# Antibody Fv variants against a CspA-family cold shock protein

The target was a CspA-family cold shock protein from Bacteroidota.

Target sequence: MRIRGIVRYITLETGFWGIESEDGEKYIPVNMPEQLKNEGRQVEIEAETVGSMSGLQMWGQYVKVLSFET

Starting Fv (heavy chain H: and light chain L:, each numbered sequentially): VH: QVQLVQSGAEVKKPGASVKVSCKGSGYTSTGYLDHWVRQAPGQRLEWIGEILPKFGYRKYNQKFKGRVTLTVDISASTAYMELSSLRSEDTAVYYCARETSEYPLALEIWGQGTLVTVSS VL: DVVMTQSPLSLPVTPGEPASISCRSSQSLLTSFGRNLLNWYLQKPGQSPQLLIYGASTRASGVPDRFSGSGSGTDFTLKISRVEAEDVGVYYCMQTRESPLTFGQGTKVEIK

Structure prediction before any mutation:
């Protein structure tokens, strides 16, 4: 799936990087690329959804990053 | 300067389990996926699975159907692969490998390999 | 699973001559924004695999420019412009489009 959005740093628990898509969906990359770890960065990624995991599911959907453009 | 150093060769009987370790040297980050790959004699490379302890993320090749468990001891910078209910066809060299920060799923850093021999 | 098929499986070469290895996937490795999720590895005798190419055509750090990758969709090629003695070993393609990650059978390059 293709995700276009803005990178956010979320301070819940120990902190994590998320992506807020243009349509308001929220995603948590399990393997966030170091190059994308900037608050407010516009990004476009190819990703696949991963199964339910505990903890942060209420904030967003866990995804695995396959490739990215910036 | 990142290196992955694996535990030594093992000889096992069918039905036993094996646990291979992979210690990271010269790195302090836990933000990279660790992958496990094996190679039976004269066969192609075969992906076993991947792990990131943050978020509790694990993904396994379904070929192993619950026989494999991946873990990481962050304080020791060591990843582990445990394979249970061993069969003779599990005889292989087992590798750990790591993605780089440069691009997803580019397995740039590899351990030296661990030979696991399963024989009756 | 995505099936990766390499040809040839054995490639004897004379040093200084070019070599070419084909890799075909059972389904497209192309992303929606034009990236091909294919990597190439070299496994020298007695060694672990080493990354040569990622994204079908990008050389990994430290890889000599005599190695080049090309192709798109389902058909990919690794070329060595002038084979050197240190290039012997088994070359593998690997797709990263879908889990499980899958490799080709390997192409053994050896000096004849």
């Amino acid at each position: 799936m293709r995700i276009r959005g803005i990178v956010r740093y979320i301070t819940l628990e120990t902190g994590f990087w998320g992506i807020e898509s243009e349509d308001g969906e929220k995603y948590i990359p399990v393997n966030m690329p170091e190059q994308l770890k900037n608050e407010g960065r516009q990004v476009e990624i190819e990703a696949e959804t991963v199964g339910s995991m505990s903890g942060l599911q209420m904030w967003g959907q866990y995804v695995k990053v396959l490739s990215f453009e910036t | 300067q990142v290196q992955l150093v694996q535990s030594g060769a093992e000889v096992k009987k069918p039905g036993a389990s094996v646990k291979v370790s992979c210690k990271g040297s010269g790195y302090t980050s836990t933000g990279y996926l660790d992958h496990w790959v094996r190679q039976a004699p004269g066969q192609r490379l075969e992906w076993i699975g991947e792990i990131l302890p943050k978020f509790g993320y694990r993904k396994y090749n379904q070929k192993f159907k619950g026989r494999v468990t991946l873990t990481v001891d962050i304080s020791a910078s060591t990843a582990y692969m445990e394979l249970s209910s061993l069969r003779s066809e599990d005889t292989a060299v087992y590798y750990c490998a790591r993605e780089t920060s440069e691009y997803p799923l580019a397995l740039e850093i590899w351990g030296q390999g661990t030979l696991v021999t399963v024989s009756s | 699973d995505v099936v990766m098929t390499q040809s040839p499986l054995s490639l004897p070469v004379t040093p200084g001559e070019p070599a070419s290895i084909s890799c075909r996937s059972s389904q497209s490795l192309l992303t929606s924004f034009g990236r091909n999720l294919l990597n190439w590895y070299l496994q020298k005798p007695g060694q672990s695999p080493q990354l040569l190419i990622y994204g079908a055509s990008t050389r990994a750090s430290g890889v000599p420019d005599r190695f080049s990758g090309s192709g798109s969709g389902t058909d990919f090629t690794l070329k060595i412009s002038r084979v050197e003695a240190e290039d012997v070993g088994v070359y593998y393609c690997m797709q990263t489009r879908e889990s499980p990650l899958t490799f080709g059978q390997g192409t053994k390059v050896e000096i004849k």

All structures and effects on binding described here were predicted by a model, and none was measured in a laboratory.

## 1. L:F33N

The change L:F33N in CDR-L1 left predicted binding essentially unchanged, and the starting design remained the lead. L:Phe33 had rested against target Ile45, Glu46, Ser67, Phe68 and Glu69. The smaller asparagine touched Glu69 and hydrogen-bonded to Ser67, which L:Arg35 now also contacted. These new contacts may have offset the lost aromatic packing.

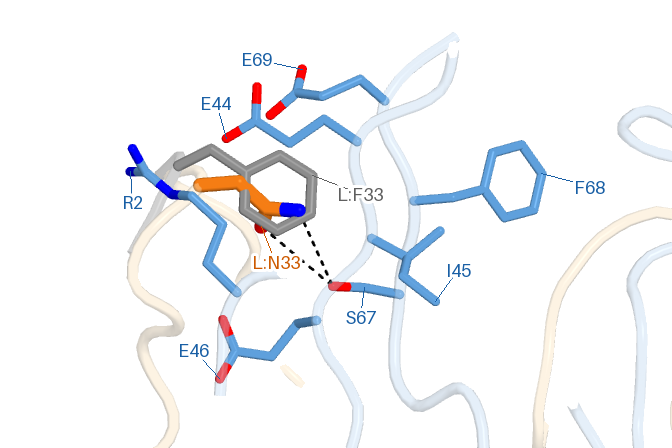
L:F33N beside target Ile45, Glu46, Ser67, Phe68 and Glu69, with the old side chain gray, the new one orange and target residues blue. Only one of the repeated predictions is pictured each time, with dashes for its possible hydrogen bonds; the text goes by what most predictions agree on, which may be fewer bonds.

## 2. H:K54V + L:S32K + L:F33I

Combining H:K54V in CDR-H2 with L:S32K + L:F33I in CDR-L1 made no appreciable difference to predicted affinity. H:Val54 lost the lysine's hydrogen bond to the target Gly15 backbone. L:Lys32 bonded to target Glu46 through its backbone, where serine had used its side chain, and lay against Arg2. L:Ile33 kept the phenylalanine's partners and added target Arg2 and Glu44. Gains and losses may have cancelled, and the set was not kept.

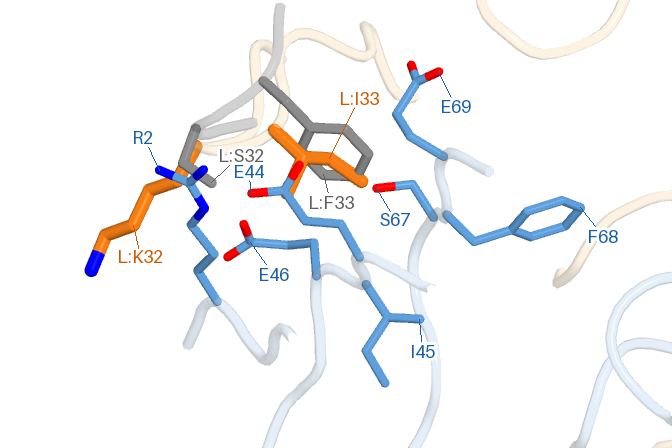
L:S32K and L:F33I near target Arg2, Glu44, Glu46 and Phe68.

## 3. H:Y103F

H:Y103F, in CDR-H3, came out about level with the starting design in the prediction and was not retained. The tyrosine had packed against target Ser67 and Phe68, whereas phenylalanine only grazed Ser67. Neither the hydroxyl nor this packing appeared to contribute much.

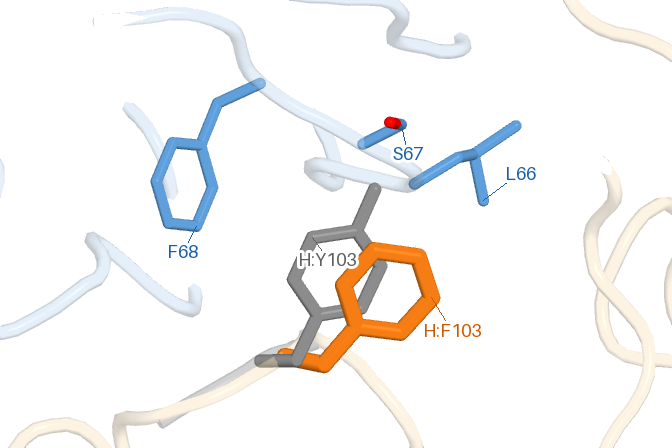
H:Y103F with target Leu66, Ser67 and Phe68.

## 4. L:S99Y

Predicted affinity increased with L:S99Y in CDR-L3, and this variant became the current lead. Tyrosine preserved the serine's hydrogen bond to target Lys64 and added packing against Leu66. H:Leu33 and H:Tyr57 also came into contact with Lys64, and H:Tyr57 bonded to target Glu48, while CDR-H2 lost contacts with target Gly15, Phe16 and Ile28. The benefit plausibly came from adding an aromatic surface without giving up the hydroxyl.

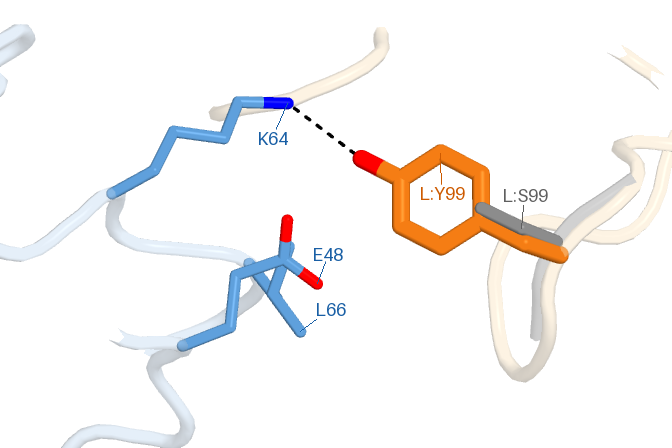
L:S99Y with target Glu48, Lys64 and Leu66, the old binder superimposed on the new pose.

## 5. H:E50R

The CDR-H2 change H:E50R was expected to reduce affinity sharply relative to the current lead. H:Glu50 had formed a salt bridge with target Lys64. The arginine variant could not be placed reliably on the target, so its contacts were unknown. Replacing the lysine's counter-charge with another positive group was the likely cause.

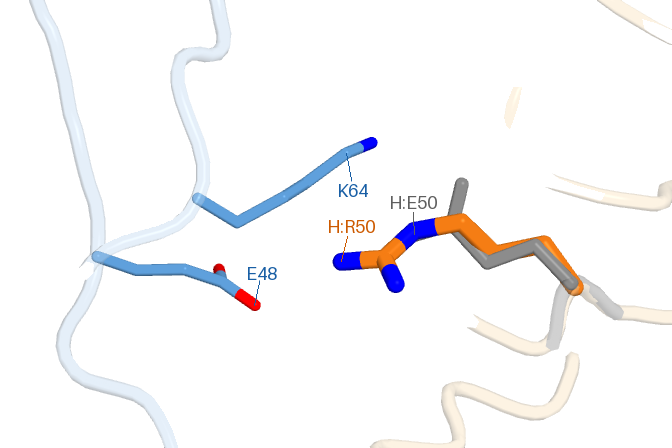
H:E50R with target Glu48 and Lys64, the variant superimposed on the earlier design's pose.

## 6. L:S32R

With L:S32R in CDR-L1, predicted binding was greatly reduced. In the current lead, the serine hydrogen-bonded to target Arg2. Arginine instead brought its positive charge close to that of Arg2, and a salt bridge gained between L:Arg97 and target Glu46 did not compensate. Repulsion was a plausible explanation, although lysine had been tolerated here among the changes of variant 2, so the exact placement of the charge probably mattered.

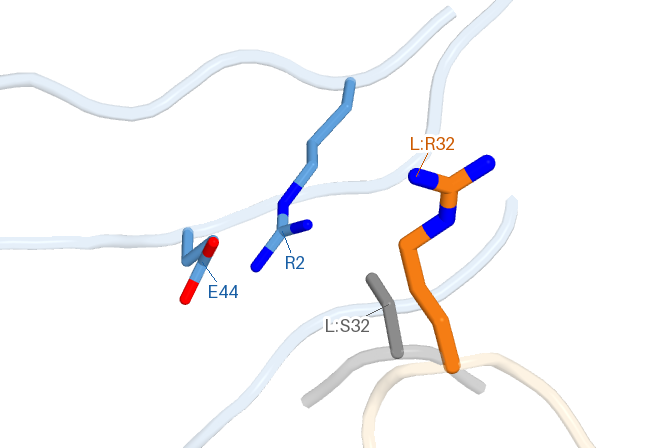
L:S32R beside target Arg2 and Glu44.

## 7. H:F55L + H:E102P + L:F33L

The variant H:F55L + H:E102P + L:F33L, spanning CDR-H2, CDR-H3 and CDR-L1, came out behind the current lead in the prediction. H:Leu55 still touched target Val30 and Tyr62 and added a hydrogen bond from its backbone to Tyr62. H:Pro102, which has no amide hydrogen, packed against target Gln35 where glutamate had made a backbone hydrogen bond. L:Leu33 no longer reached target Ser67 or Glu69, and H:Leu33 and H:Tyr57 lost contact with target Lys64. The decline could not be assigned to any one change.

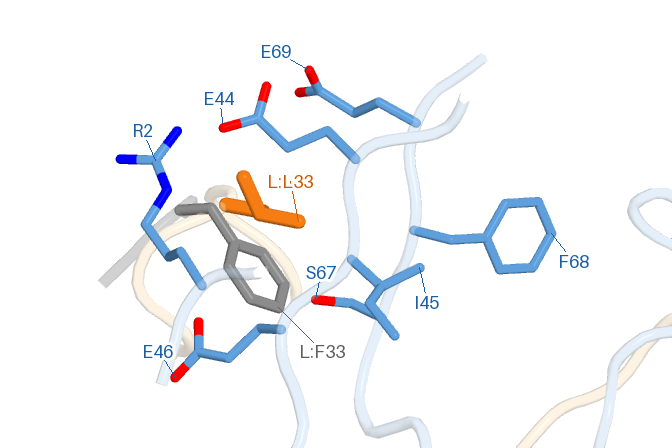
L:F33L with target Glu44, Ile45, Glu46, Ser67, Phe68 and Glu69, the old binder overlaid on the new pose.

## 8. H:L105Y

Predicted affinity decreased when H:L105Y was introduced into CDR-H3. The leucine had made only light contact with target Lys64 and Leu66. Tyrosine packed against Lys64, but the binder shifted, and H:Tyr57 lost both its contact with that lysine and its hydrogen bond to target Glu48. The ring may have been too large to fit without disturbing its neighbours.

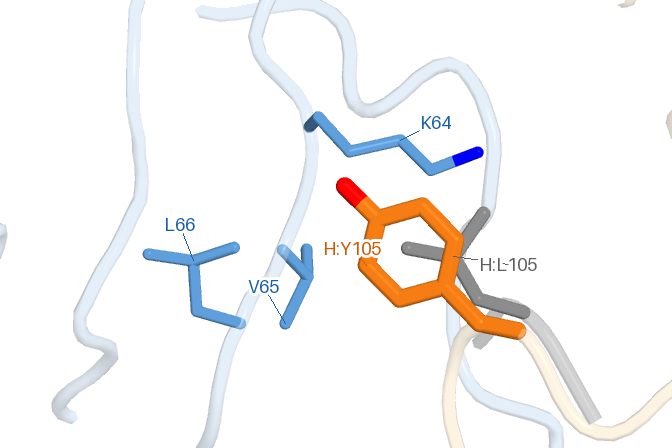
H:L105Y with target Lys64, Val65 and Leu66, the old binder overlaid on the new pose.

## 9. H:L105R

At the same position, H:L105R was far inferior to the current lead by the score. In place of leucine's light, nonpolar contact, arginine set a positive charge beside target Lys64. The pose shifted again, and target Glu48 lost its hydrogen bond with H:Tyr57 and its salt bridge with H:Lys59. Repulsion on top of added bulk could explain why arginine cost more than tyrosine.

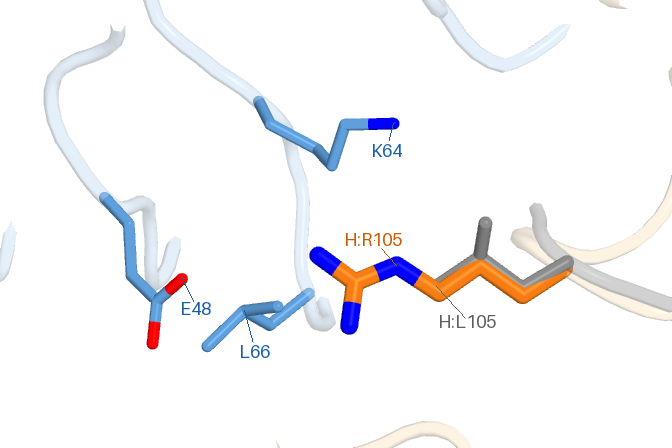
H:L105R with target Glu48, Lys64 and Leu66, the old binder superimposed on the new pose.

## 10. L:Y99V

L:Y99V in CDR-L3 reduced predicted binding, so the tyrosine stayed. Valine only brushed target Lys64, supplying neither the hydrogen bond to it nor the packing against Leu66. The contacts that H:Leu33 and H:Tyr57 had gained in variant 4 also disappeared. This reversal suggested that the tyrosine's reach and hydroxyl helped organise the surrounding interface.

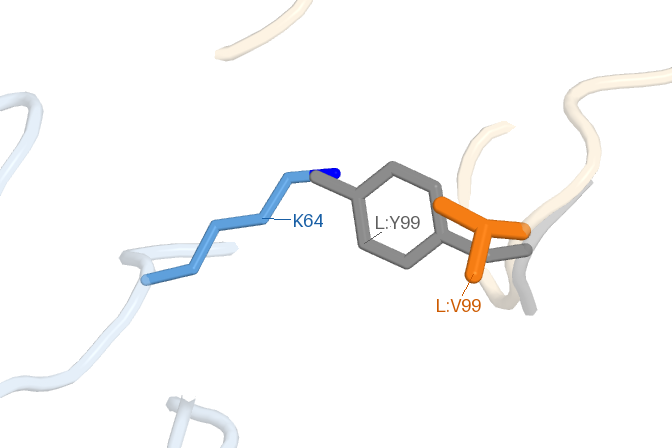
L:Y99V beside target Lys64, the old binder overlaid on the new pose.

## 11. L:L101Y

The CDR-L3 change L:L101Y was expected to enhance affinity, and it joined L:S99Y in the current lead. Leucine had made no consistent contact with the target, whereas tyrosine reached Lys64 and hydrogen-bonded to it. The pose shifted, bringing H:Leu33 against target Val30 and letting H:Lys54 bond to target Thr14 and the Gly15 backbone, while H:Tyr57 released Glu48 and Lys64. A further polar partner for the amino group of Lys64 probably contributed to the gain.

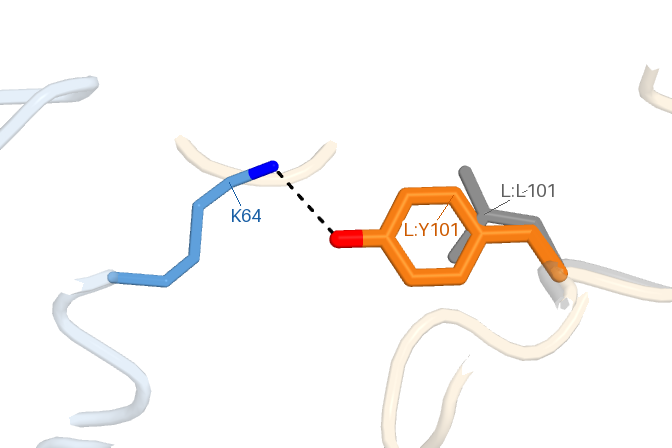
L:L101Y beside target Lys64, the old binder superimposed on the new pose.

## 12. H:S101Y

H:S101Y in CDR-H3 fell behind the new lead in the prediction. Both residues packed against target Glu34 and made a backbone-to-backbone hydrogen bond with it, but only serine also bonded through its side chain. The bonds from H:Lys54 to target Thr14 and from L:Tyr99 to target Lys64 were lost as well. This site seemed to suit a hydroxyl held close to the backbone.

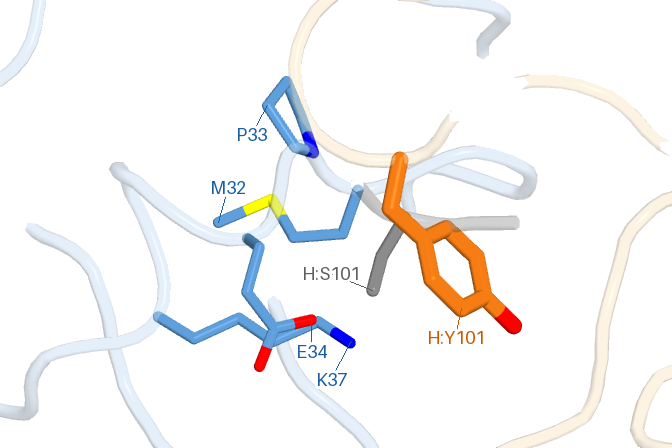
H:S101Y with target Met32, Pro33, Glu34 and Lys37.

## 13. H:L105I + L:T31D + L:Y99N

A large decrease in predicted affinity followed H:L105I + L:T31D + L:Y99N, in CDR-H3, CDR-L1 and CDR-L3. H:Ile105 scarcely reached target Lys64 and Leu66, against which leucine packed in the current lead. L:Asp31 kept the threonine's hydrogen bond to target Ser67 but lay against Glu46, another acidic residue. L:Asn99 bonded to target Glu48, giving up the tyrosine's contacts with Val50 and Lys64. The binder shifted, and H:Ser101 lost its backbone bond to target Glu34. Looser contact around Lys64 may have mattered, but the individual effects were not separated.

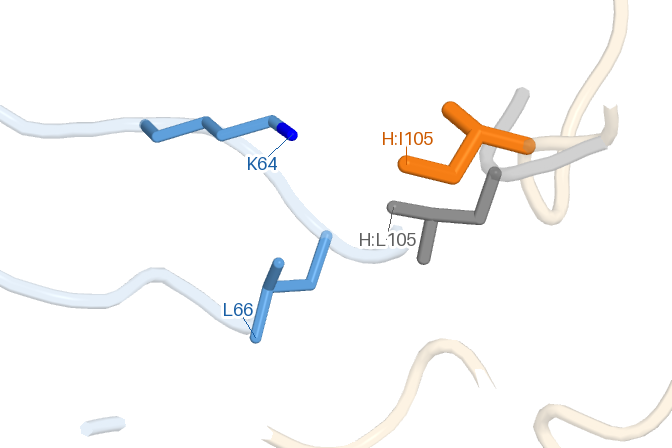
H:L105I with target Lys64 and Leu66, the old binder overlaid on the new pose.

## 14. H:L33D + L:R35Q + L:Y99Q

The combination H:L33D + L:R35Q + L:Y99Q, in CDR-H1, CDR-L1 and CDR-L3, was far inferior by the score. H:Asp33 formed a salt bridge with target Lys64 but lost the leucine's packing against Val30 and Asn31. L:Gln35 hydrogen-bonded to target Ser67 and the Phe68 backbone, where arginine had simply rested on Ser67. L:Gln99 had no stable contact to replace those of tyrosine with target Val50 and Lys64. The new polar bonds apparently could not make up for these losses, although no single change was isolated.

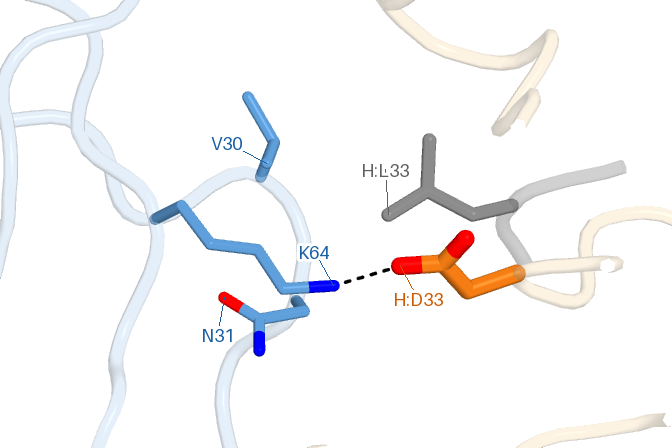
H:L33D with target Val30, Asn31 and Lys64.

## 15. H:G31D + H:L52Q + H:F55L

Predicted binding was improved by H:G31D + H:L52Q + H:F55L, in CDR-H1 and CDR-H2, and all three were carried forward. H:Asp31 formed a salt bridge with target Lys37, which glycine had hardly touched. H:Gln52 kept the leucine's packing against target Val30 and added a hydrogen bond to its backbone. H:Leu55 retained the phenylalanine's contacts with target Phe16 and Tyr62, added Ile28 and Val30, and bonded to Tyr62 through its own backbone. The gain belonged to the set as a whole, particularly as H:F55L had also appeared in the inferior variant 7.

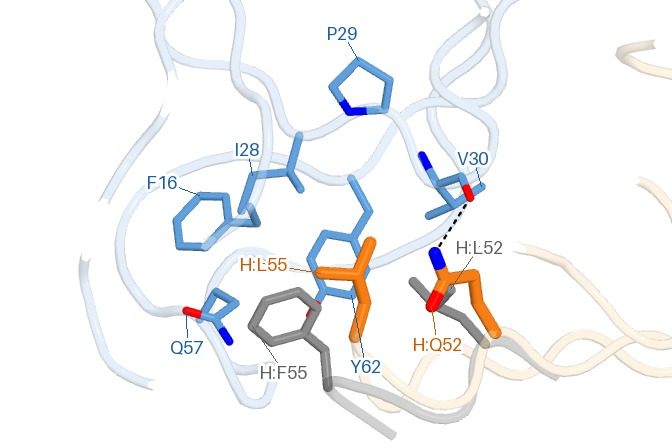
H:L52Q and H:F55L with target Phe16, Ile28, Val30 and Tyr62.

## 16. L:S32W

L:S32W in CDR-L1 left predicted affinity about the same and was not adopted. Tryptophan kept the packing against target Arg2 and Glu46 and the backbone bond to Glu46. It lost the serine's side-chain bonds to both residues and its backbone bond to Ser67, while L:Thr31 gained packing against target Leu66 and Ser67. Tolerance of so large a residue suggested that charge, more than size, had penalised arginine here.

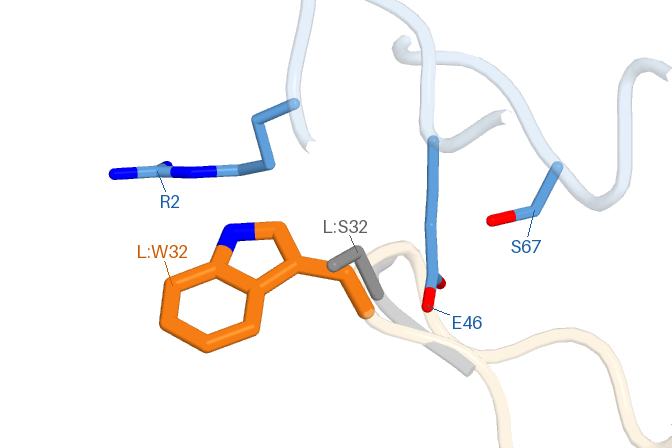
L:S32W with target Arg2, Glu46 and Ser67.

## Final design and target preferences

The best design was variant 15, which carried H:G31D + H:L52Q + H:F55L + L:S99Y + L:L101Y. It came out far ahead of the starting Fv in the prediction, and its interface was modelled with confidence.

Final sequence: VH: QVQLVQSGAEVKKPGASVKVSCKGSGYTSTDYLDHWVRQAPGQRLEWIGEIQPKLGYRKYNQKFKGRVTLTVDISASTAYMELSSLRSEDTAVYYCARETSEYPLALEIWGQGTLVTVSS VL: DVVMTQSPLSLPVTPGEPASISCRSSQSLLTSFGRNLLNWYLQKPGQSPQLLIYGASTRASGVPDRFSGSGSGTDFTLKISRVEAEDVGVYYCMQTREYPYTFGQGTKVEIK

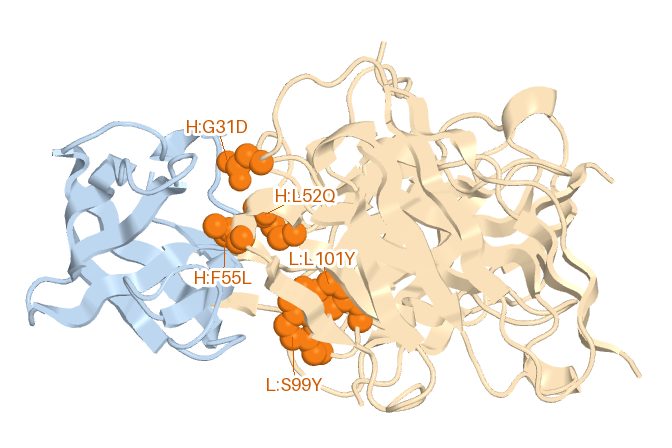
The final complex, with the target pale blue, the binder pale orange and side chains that differ from the start as orange spheres.

The predictions chiefly favored a binder that surrounded target Lys64 with complementary groups: acidic H:Glu50 and H:Glu99 for salt bridges, L:Tyr99 and L:Tyr101 for long-reaching hydroxyls, and a moderately sized nonpolar H:Leu105 against Lys64 and Leu66. They also preferred small, polar H:Ser101 to tyrosine beside target Glu34. An acid at H:31 facing Lys37, an amide at H:52 bonding to the Val30 backbone, and leucine at H:55 on the target's Phe16, Ile28, Val30 and Tyr62 patch were favored as a group.

The predictions disfavored arginine close to target Lys64 or Arg2, tyrosine at H:101 or H:105, and every variant that removed L:Tyr99. Other positions were more permissive, with tryptophan at L:32, asparagine at L:33 and phenylalanine at H:103 each leaving predicted binding about unchanged.